# An antibody interface on a DUF721 protein

A methionine in a largely helical patch is the landmark of this site, touched by both chains of the starting antibody. It belongs to a DUF721 domain-containing protein from a Pseudomonadota bacterium.

Target sequence: MALTSIGSILKKIASERNWEERLRVYSVWDCWDEVVGSVIARQAQPKSFKQGCLWVGVSDPMWMHHLQMSKEIIRDNLNTKLGSLLIKDIRFTLSAPGPHKDVASQENSTGPDRK

Starting Fv: VH: QVQLVQSGAEVKKPGASVKVSCKASGYTFTSDSMSWVRQAPGQGLEWMGVILFNDLIQYAQKLQGRVTMTTDTSTSTAYMELRSLRSDDTAVYYCARLSETGFDVWGQGTTVTVSS VL: DIQMTQSPSSLSASVGDRVTITCRASEDIEDFLSWYQQKPGKAPKLLIYAASSLQTGVPSRFSGSGSGTDFTLTISSLQPEDFATYYCQQYYRYTTFGQGTKLEIK

In silico complex, binder last:
Amino acid sequence: MALTSIGSILKKIASERNWEERLRVYSVWDCWDEVVGSVIARQAQPKSFKQGCLWVGVSDPMWMHHLQMSKEIIRDNLNTKLGSLLIKDIRFTLSAPGPHKDVASQENSTGPDRK
Amino acid sequence: QVQLVQSGAEVKKPGASVKVSCKASGYTFTSDSMSWVRQAPGQGLEWMGVILFNDLIQYAQKLQGRVTMTTDTSTSTAYMELRSLRSDDTAVYYCARLSETGFDVWGQGTTVTVSS
Amino acid sequence: DIQMTQSPSSLSASVGDRVTITCRASEDIEDFLSWYQQKPGKAPKLLIYAASSLQTGVPSRFSGSGSGTDFTLTISSLQPEDFATYYCQQYYRYTTFGQGTKLEIK
């Protein structure tokens, strides 16, 4: 910090780019409950986002059919909230719901196999 | 004893609109979803759209712009309105409840005939 | 746009026969497939969901199998009341029905 170097400048540029992407991922978690409503939100929560695919954990198999029939409108509503076509697909898995918050920083390299 | 009871048959001219009702009983209407499926004479099933319990609505792409699906929770009734009718909209129109197993309860069907 | 193709379009069989109807998806739909039975003048009836799960109240002679793109509905011992048209339905992305398979009892 006392000395500015080319390495420090490049690290700052990379950090700012990564931060924008992480903000977009956080926006998915932030708007999920509003987009899907409280009933779905209690049963299903985002777990990870990788390569345009949002993985959603579902706590009760009774909701799988409803969620599958909803996924296109959920995707479209999320993308509208995000202001970009970030989400290309949504996939549902039977698992404990992910944390309601702050797992966004983990998604870049940990895909649908995360538990 | 879940039941879906639909409104009666309709005969319409091309260019008109039709609104079919579907009254639900025997379950909590606001905690489940309703889909509409039609079947032209001698043809297969064609999905028209779904209104989900949180008021998310997805229409079949072919019908986007001509169809409106609504609910009235005070009467436990779903509605499907199809506008700008054409002769190829002649079909039996079904409402179907979407449950965890799929379209598990269906209405009796409403015949809509569109003829000049 | 996921297309569902059923085979055969129709078939005739005798009471007691084992009947197999197939459904092919144009892309991988995992196990998000249902089967419906429809008798003339009646609404469809759900038989199978999630490719192989039997709906409550459906006789055990009905079974479903498959995943990915190829799915099968089997009636192990055909009964007179099984005369109907059978539809598969994918619910992986939007939903679409197959064109139907008409089963006629000899």
């Amino acid at each position: 910090m006392a000395l500015t170097s080319i390495g420090s400048i490049l690290k700052k540029i990379a950090s700012e780019r990564n931060w924008e992407e992480r903000l977009r991922v956080y926006s998915v978690w932030d708007c999920w409950d509003e987009v899907v409503g409280s009933v779905i939100a209690r049963q299903a929560q985002p777990k990870s986002f990788k390569q345009g695919c949002l993985w959603v954990g579902v706590s009760d198999p009774m909701w799988m059919h409803h969620l599958q029939m909803s996924k296109e409108i959920i995707r479209d509503n999320l993308n509208t909230k995000l202001g970009s076509l970030l989400i290309k697909d949504i996939r549902f898995t039977l698992s404990a719901p992910g944390p309601h918050k702050d797992v966004a920083s983990q998604e870049n390299s940990t895909g649908p196999d995360r538990k | 004893q879940v039941q879906l009871v639909q409104s009666g048959a309709e005969v319409k001219k091309p260019g008109a609109s039709v609104k079919v009702s579907c009254k639900a009983s025997g379950y909590t209407f606001t905690s489940d979803s309703m889909s509409w499926v039609r079947q032209a004479p001698g043809q297969g099933l064609e999905w028209m759209g779904v209104i989900l319990f949180n008021d998310l609505i997805q229409y079949a792409q072919k019908l986007q712009g001509r169809v409106t699906m609504t609910t009235d929770t005070s009467t436990s009734t779903a509605y499907m309105e199809l506008r700008s009718l054409r002769s190829d909209d002649t079909a039996v129109y079904y409402c179907a409840r979407l449950s965890e197993t799929g379209f598990d309860v269906w209405g009796q069907g409403t015949t809509v005939t569109v003829s000049s | 746009d996921i297309q569902m193709t059923q085979s055969p379009s129709s078939l005739s069989a005798s009471v007691g026969d084992r009947v197999t109807i197939t459904c092919r998806a144009s892309e991988d739909i995992e196990d998000f497939l249902s089967w419906y039975q429809q008798k003339p003048g009646k609404a469809p009836k759900l038989l199978i969901y999630a490719a192989s799960s039997l709906q409550t109240g459906v006789p055990s002679r009905f079974s479903g199998s498959g995943s990915g793109t190829d799915f099968t509905l089997t009636i192990s011992s055909l009964q007179p009341e099984d005369f109907a048209t059978y539809y598969c339905q994918q619910y992986y992305r939007y939903t679409t029905f197959g064109q139907g398979t008409k089963l006629e009892i000899k």

Numbering runs sequentially along each chain. Antibody residues are marked VH or VL, and unmarked residues, such as this methionine, Met69, are the target's. All structures and effects on binding are computed from a model's view of the interface, not measured. Each design is made from and compared with the best so far, called the working design.

## The VL loops and CDR-H3

Replacing VL Phe32 with Tyr is predicted to be harmful. The original ring in CDR-L1 rests against Met64 and Gln68. The variant cannot be placed confidently on the target, so a poor fit for the added hydroxyl is only a possibility.

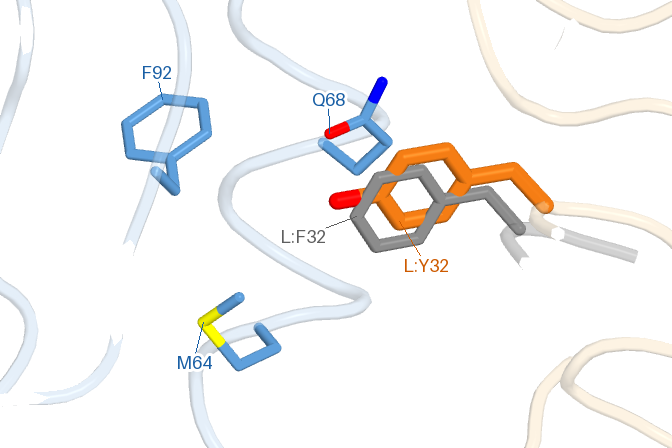
VL Phe32 to Tyr near Met64 and Gln68, with the old side chain gray, the new one orange and target residues blue. These views use one predicted model apiece and draw its polar contacts as dashes; a bond that most other predictions lack is treated as absent in the text.

For VL Tyr91 to Leu, the predicted effect is negative. The tyrosine in CDR-L3 lies against His65 and Gln68, a surface that a shorter, branched side chain may cover less well. The variant's position is too uncertain to check this.

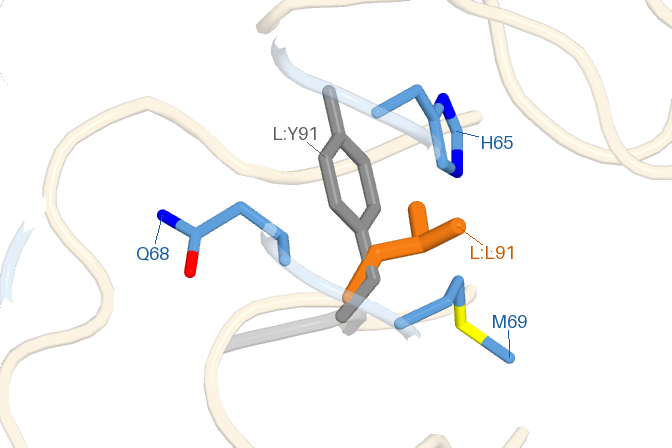
VL Tyr91 to Leu, laid onto the earlier pose, with His65, Gln68 and Met69.

VL Tyr94 to Arg is predicted to be very helpful. The tyrosine packs against Glu72 and hydrogen-bonds to it through its own backbone. Arginine keeps the packing and trades that bond for a salt bridge, suggesting that this acidic spot favors a positive partner. Elsewhere, VH Ser33 gains a hydrogen bond to His66, and the VH Glu100 backbone gains one to His65. This becomes the working design.

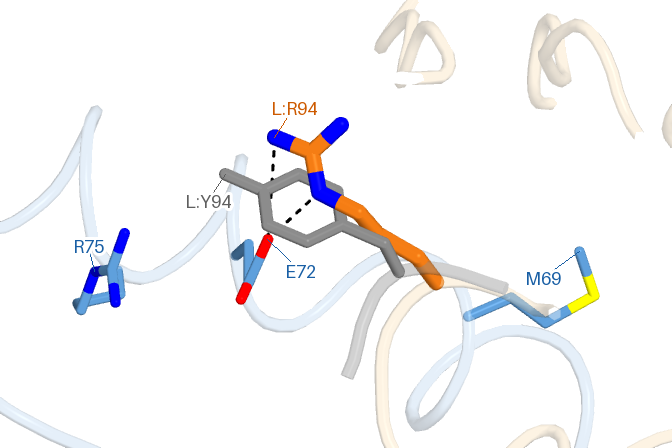
VL Tyr94 to Arg with Met69, Glu72 and Arg75.

Together, VH Leu98 to Phe, VL Tyr91 to Phe and VL Arg93 to Lys have a strongly negative predicted effect. VH Leu98 sits against His65, His66 and Met69, where a ring could be too bulky. VL Tyr91 touches His65, and VL Arg93 forms a salt bridge with Glu72. No reliable complex emerges, and the replacements cannot be judged separately.

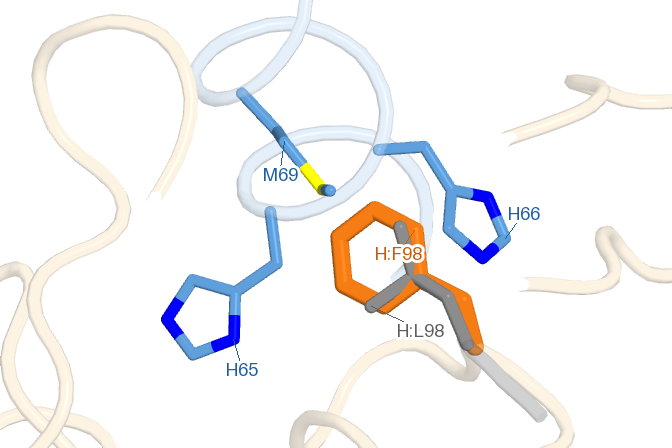
VH Leu98 to Phe with His65, His66 and Met69.

## CDR-H2, CDR-H1 and the contacts at Glu72

Changing VH Phe53 to Pro is predicted to be helpful. The phenylalanine in CDR-H2 meets Ile40, Trp63 and His66, whereas proline meets Val39 and Trp63. Its compact ring may suit this hydrophobic patch while stiffening the loop. Next door, VH Asn54 exchanges a hydrogen bond to the Val36 backbone for packing against Gly37. The proline joins the working design.

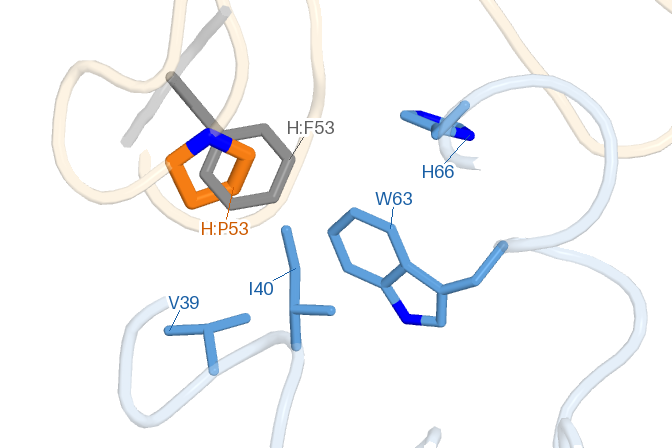
VH Phe53 to Pro with Val39, Ile40, Trp63 and His66.

A design combining VH Asp32 to Ser, VL Asp31 to Gly and VL Arg94 to Leu is predicted to be very harmful. VH Asp32 only grazes Met62, but VL Asp31 pairs with Arg114 and VL Arg94 with Glu72. Removing these salt bridges is a plausible cause, although the variant has no dependable pose and no replacement is isolated.

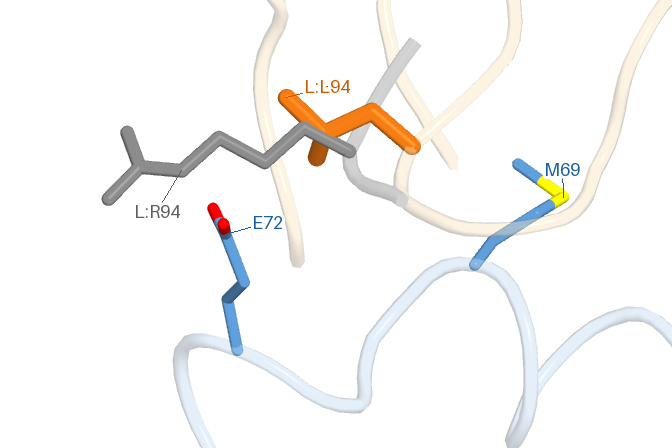
VL Arg94 to Leu with Met69 and Glu72.

With VL Arg93 to Glu, the predicted effect is strongly negative. Arginine packs against Lys71 and Glu72 and forms a salt bridge with the latter. Glutamate still touches Lys71 but brings a like charge close to Glu72, probably turning attraction into repulsion.

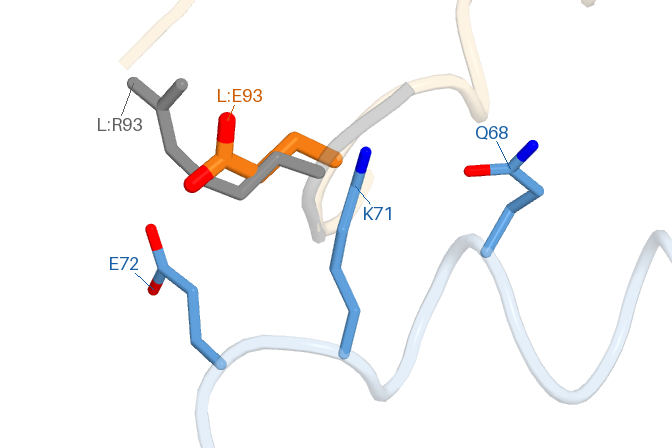
VL Arg93 to Glu with Gln68, Lys71 and Glu72.

VH Asp32 to Tyr is predicted to be harmless, with no clear gain. The ring packs against Met62, which aspartate scarcely reaches, and VH Asn54 regains its bond to Val36. However, VH Pro53 loses touch with Val39, so the changes may offset one another. The working design keeps aspartate.

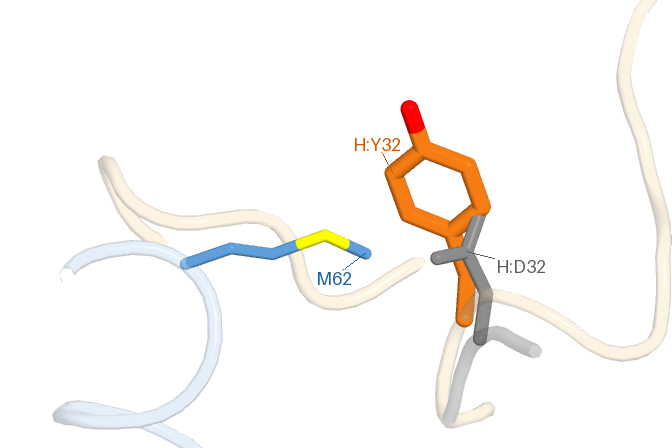
VH Asp32 to Tyr with Met62.

For VH Leu52 to Ala, VH Asn54 to Glu and VH Thr101 to Ser together, the predicted effect is positive. Alanine keeps the leucine's contact with His66 but gives up Ile40 and Ser70, while VH Val50 gains contact with His66. Glutamate extends the asparagine's packing from Gly37 to Ser38 and hydrogen-bonds to that serine's backbone and side chain. VH Ser101, like the threonine, only brushes His65. The new bonds are an attractive explanation, but credit belongs to the set, and all three replacements enter the working design.

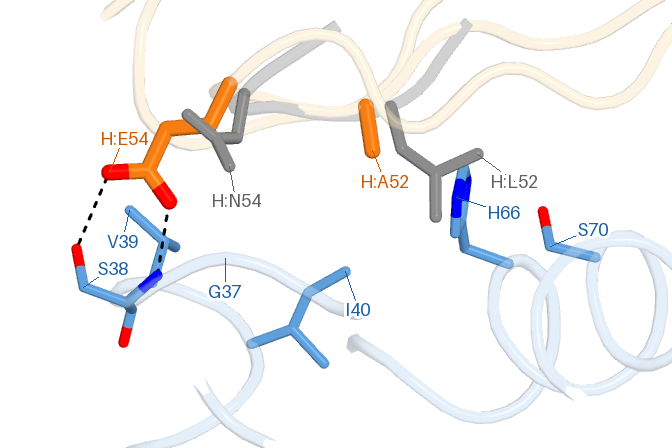
VH Asn54 to Glu and VH Leu52 to Ala with Gly37, Ser38, Val39, Ile40, His66 and Ser70.

## The surface from His65 to Glu72

VL Arg93 to Tyr is predicted to be very harmful. Tyrosine preserves the packing against Lys71 and Glu72 but cannot form the salt bridge, and VL Arg94 loses a backbone hydrogen bond with Met69. Taken with the glutamate variant, this suggests that packing here cannot substitute for arginine's charge pairing.

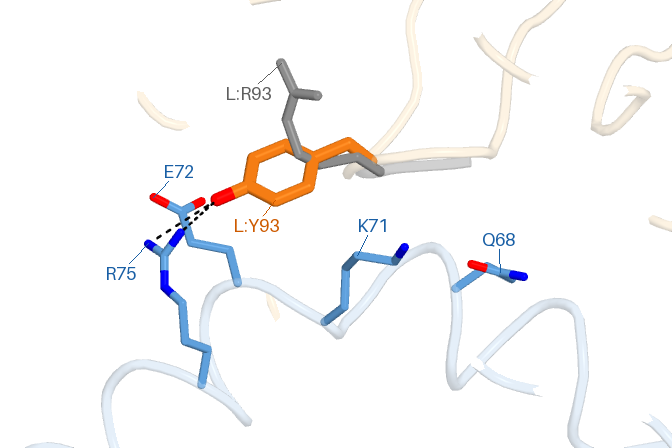
VL Arg93 to Tyr with Gln68, Lys71, Glu72 and Arg75.

Replacing VH Ser33 with Ala has a strongly negative predicted effect. This CDR-H1 serine both packs against His66 and hydrogen-bonds to it. Alanine lacks only the hydroxyl, which points to the importance of that bond, though the variant's placement is unresolved.

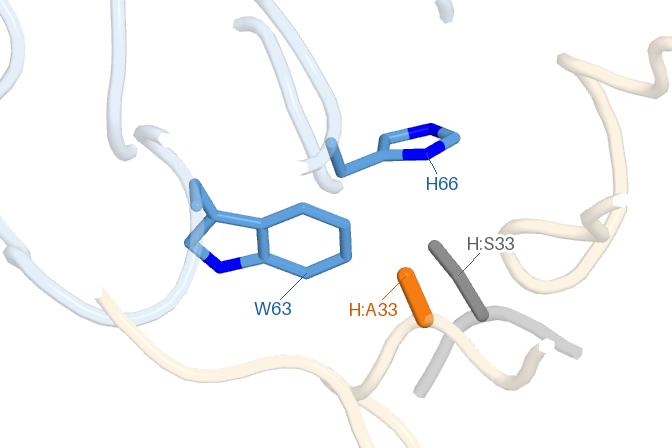
VH Ser33 to Ala with Trp63 and His66.

The replacement of VL Tyr91 by Gln is predicted to be very harmful. The tyrosine now lies against His65 and Met69, and the variant yields no trustworthy pose. Neither leucine nor glutamine reproduces its broad, flat ring, which may be part of what this surface needs.

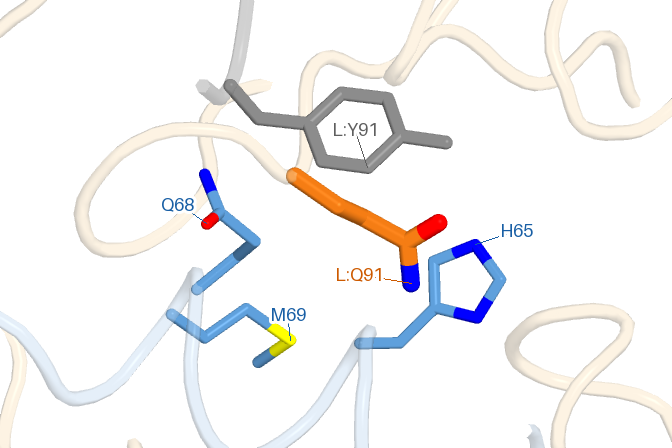
VL Tyr91 to Gln with His65, Gln68 and Met69.

For VH Ser101 to Leu, the predicted effect is strongly negative. Both side chains make only glancing contact with His65, so the local contacts do not explain the result. VL Phe32 does lose its packing against Met64, hinting that extra bulk in CDR-H3 disturbs the neighboring loop.

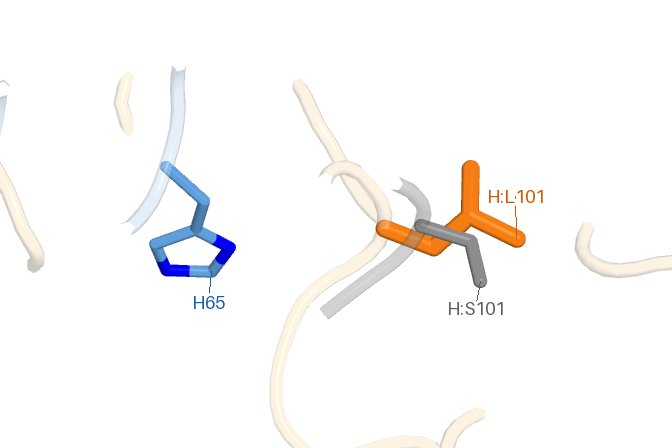
VH Ser101 to Leu with His65.

VL Thr95 to Ile is predicted to be very harmful. Threonine packs against Met69, alongside VH Trp47 and VH Phe103. Isoleucine may crowd this enclosure or remove a useful hydroxyl, but its complex is too uncertain to distinguish the two.

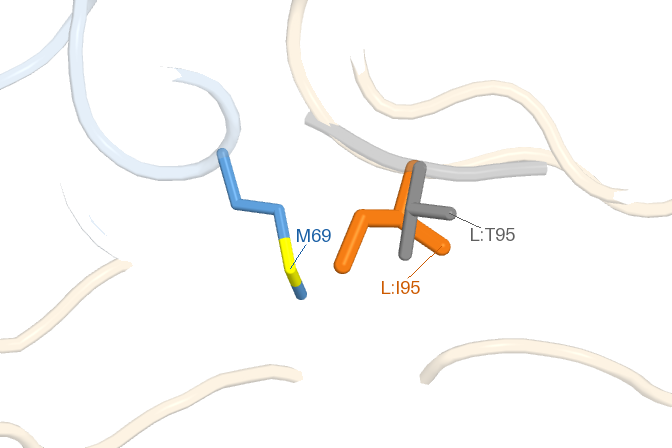
VL Thr95 to Ile, laid onto the earlier pose, with Met69.

## The VH loops between Met62 and Ile74

Combining VH Leu56 to Lys, VH Leu98 to His and VH Ser99 to Leu gives a strongly negative predicted effect. The original leucines cover Ile74 and the His65, His66 and Met69 cluster, respectively, while the serine skims Met62 and His65. Polar groups may suit the leucine sites poorly, but the variant has no settled pose and the cause cannot be assigned.

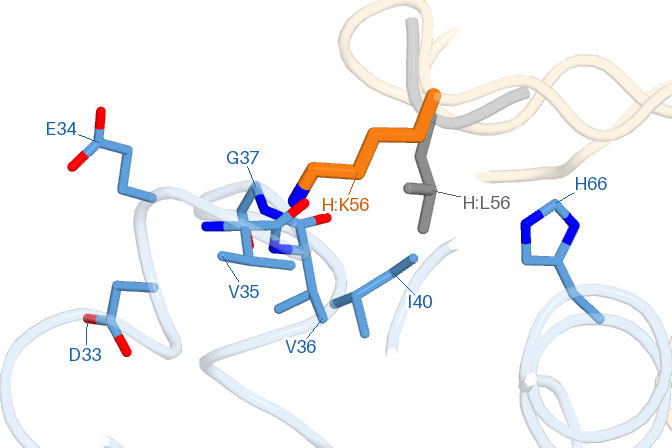
VH Leu56 to Lys, laid onto the earlier pose, with Val35, Val36, Gly37, Ile40 and His66.

On its own, VH Leu56 to Gln is predicted to be very harmful. Glutamine leaves Ile74, packs against Val36 and hydrogen-bonds to the Val35 backbone. Meanwhile, VH Gln58 loses its bond to the Ile73 backbone, and VH Ala52 shifts from His66 to Trp63. The new polar contact apparently cannot repay the lost hydrophobic packing and the rearrangement.

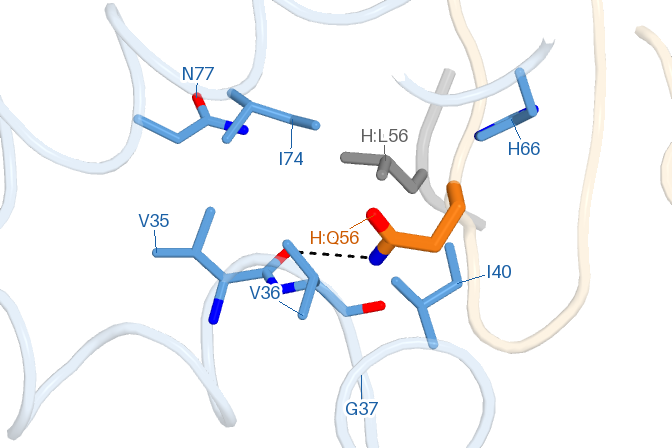
VH Leu56 to Gln with Val35, Val36, Ile74 and Asn77.

## What the target favors

The best design overall carries VL Tyr94 to Arg and, in VH, Leu52 to Ala, Phe53 to Pro, Asn54 to Glu and Thr101 to Ser. Its interface is modelled confidently and is predicted to be far better than the starting one.

Final Fv: VH: QVQLVQSGAEVKKPGASVKVSCKASGYTFTSDSMSWVRQAPGQGLEWMGVIAPEDLIQYAQKLQGRVTMTTDTSTSTAYMELRSLRSDDTAVYYCARLSESGFDVWGQGTTVTVSS VL: DIQMTQSPSSLSASVGDRVTITCRASEDIEDFLSWYQQKPGKAPKLLIYAASSLQTGVPSRFSGSGSGTDFTLTISSLQPEDFATYYCQQYYRRTTFGQGTKLEIK

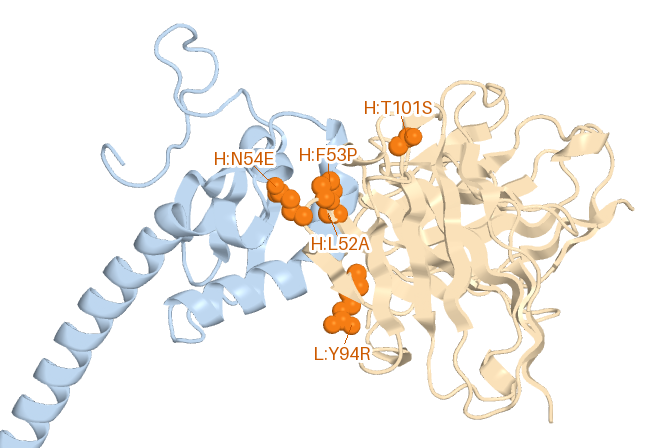
The final complex, with the target pale blue, the binder pale orange and side chains that differ from the start as orange spheres.

The predictions favor arginines at VL 93 and 94 facing Glu72, and a small hydrogen-bonding side chain at VH 33 facing His66. Around Met69 and the two histidines, they favor keeping the close packing of VH Trp47, VH Leu98, VH Phe103, VL Tyr91 and VL Thr95, with VL Phe32 against Met64 and Gln68. In CDR-H2, they favor proline at VH 53 against Val39 and Trp63, and hydrophobic leucine at VH 56 against Ile74. Glutamate at VH 54, bonded to Ser38, is supported only in combination with VH Ala52 and VH Ser101.

The predictions argue against an acidic or neutral substitute for VL Arg93, a nonaromatic residue at VL 91, a polar one at VH 56 and loss of the VH Ser33 hydroxyl. They also disfavor added bulk at VL 32, VL 95 and VH 101.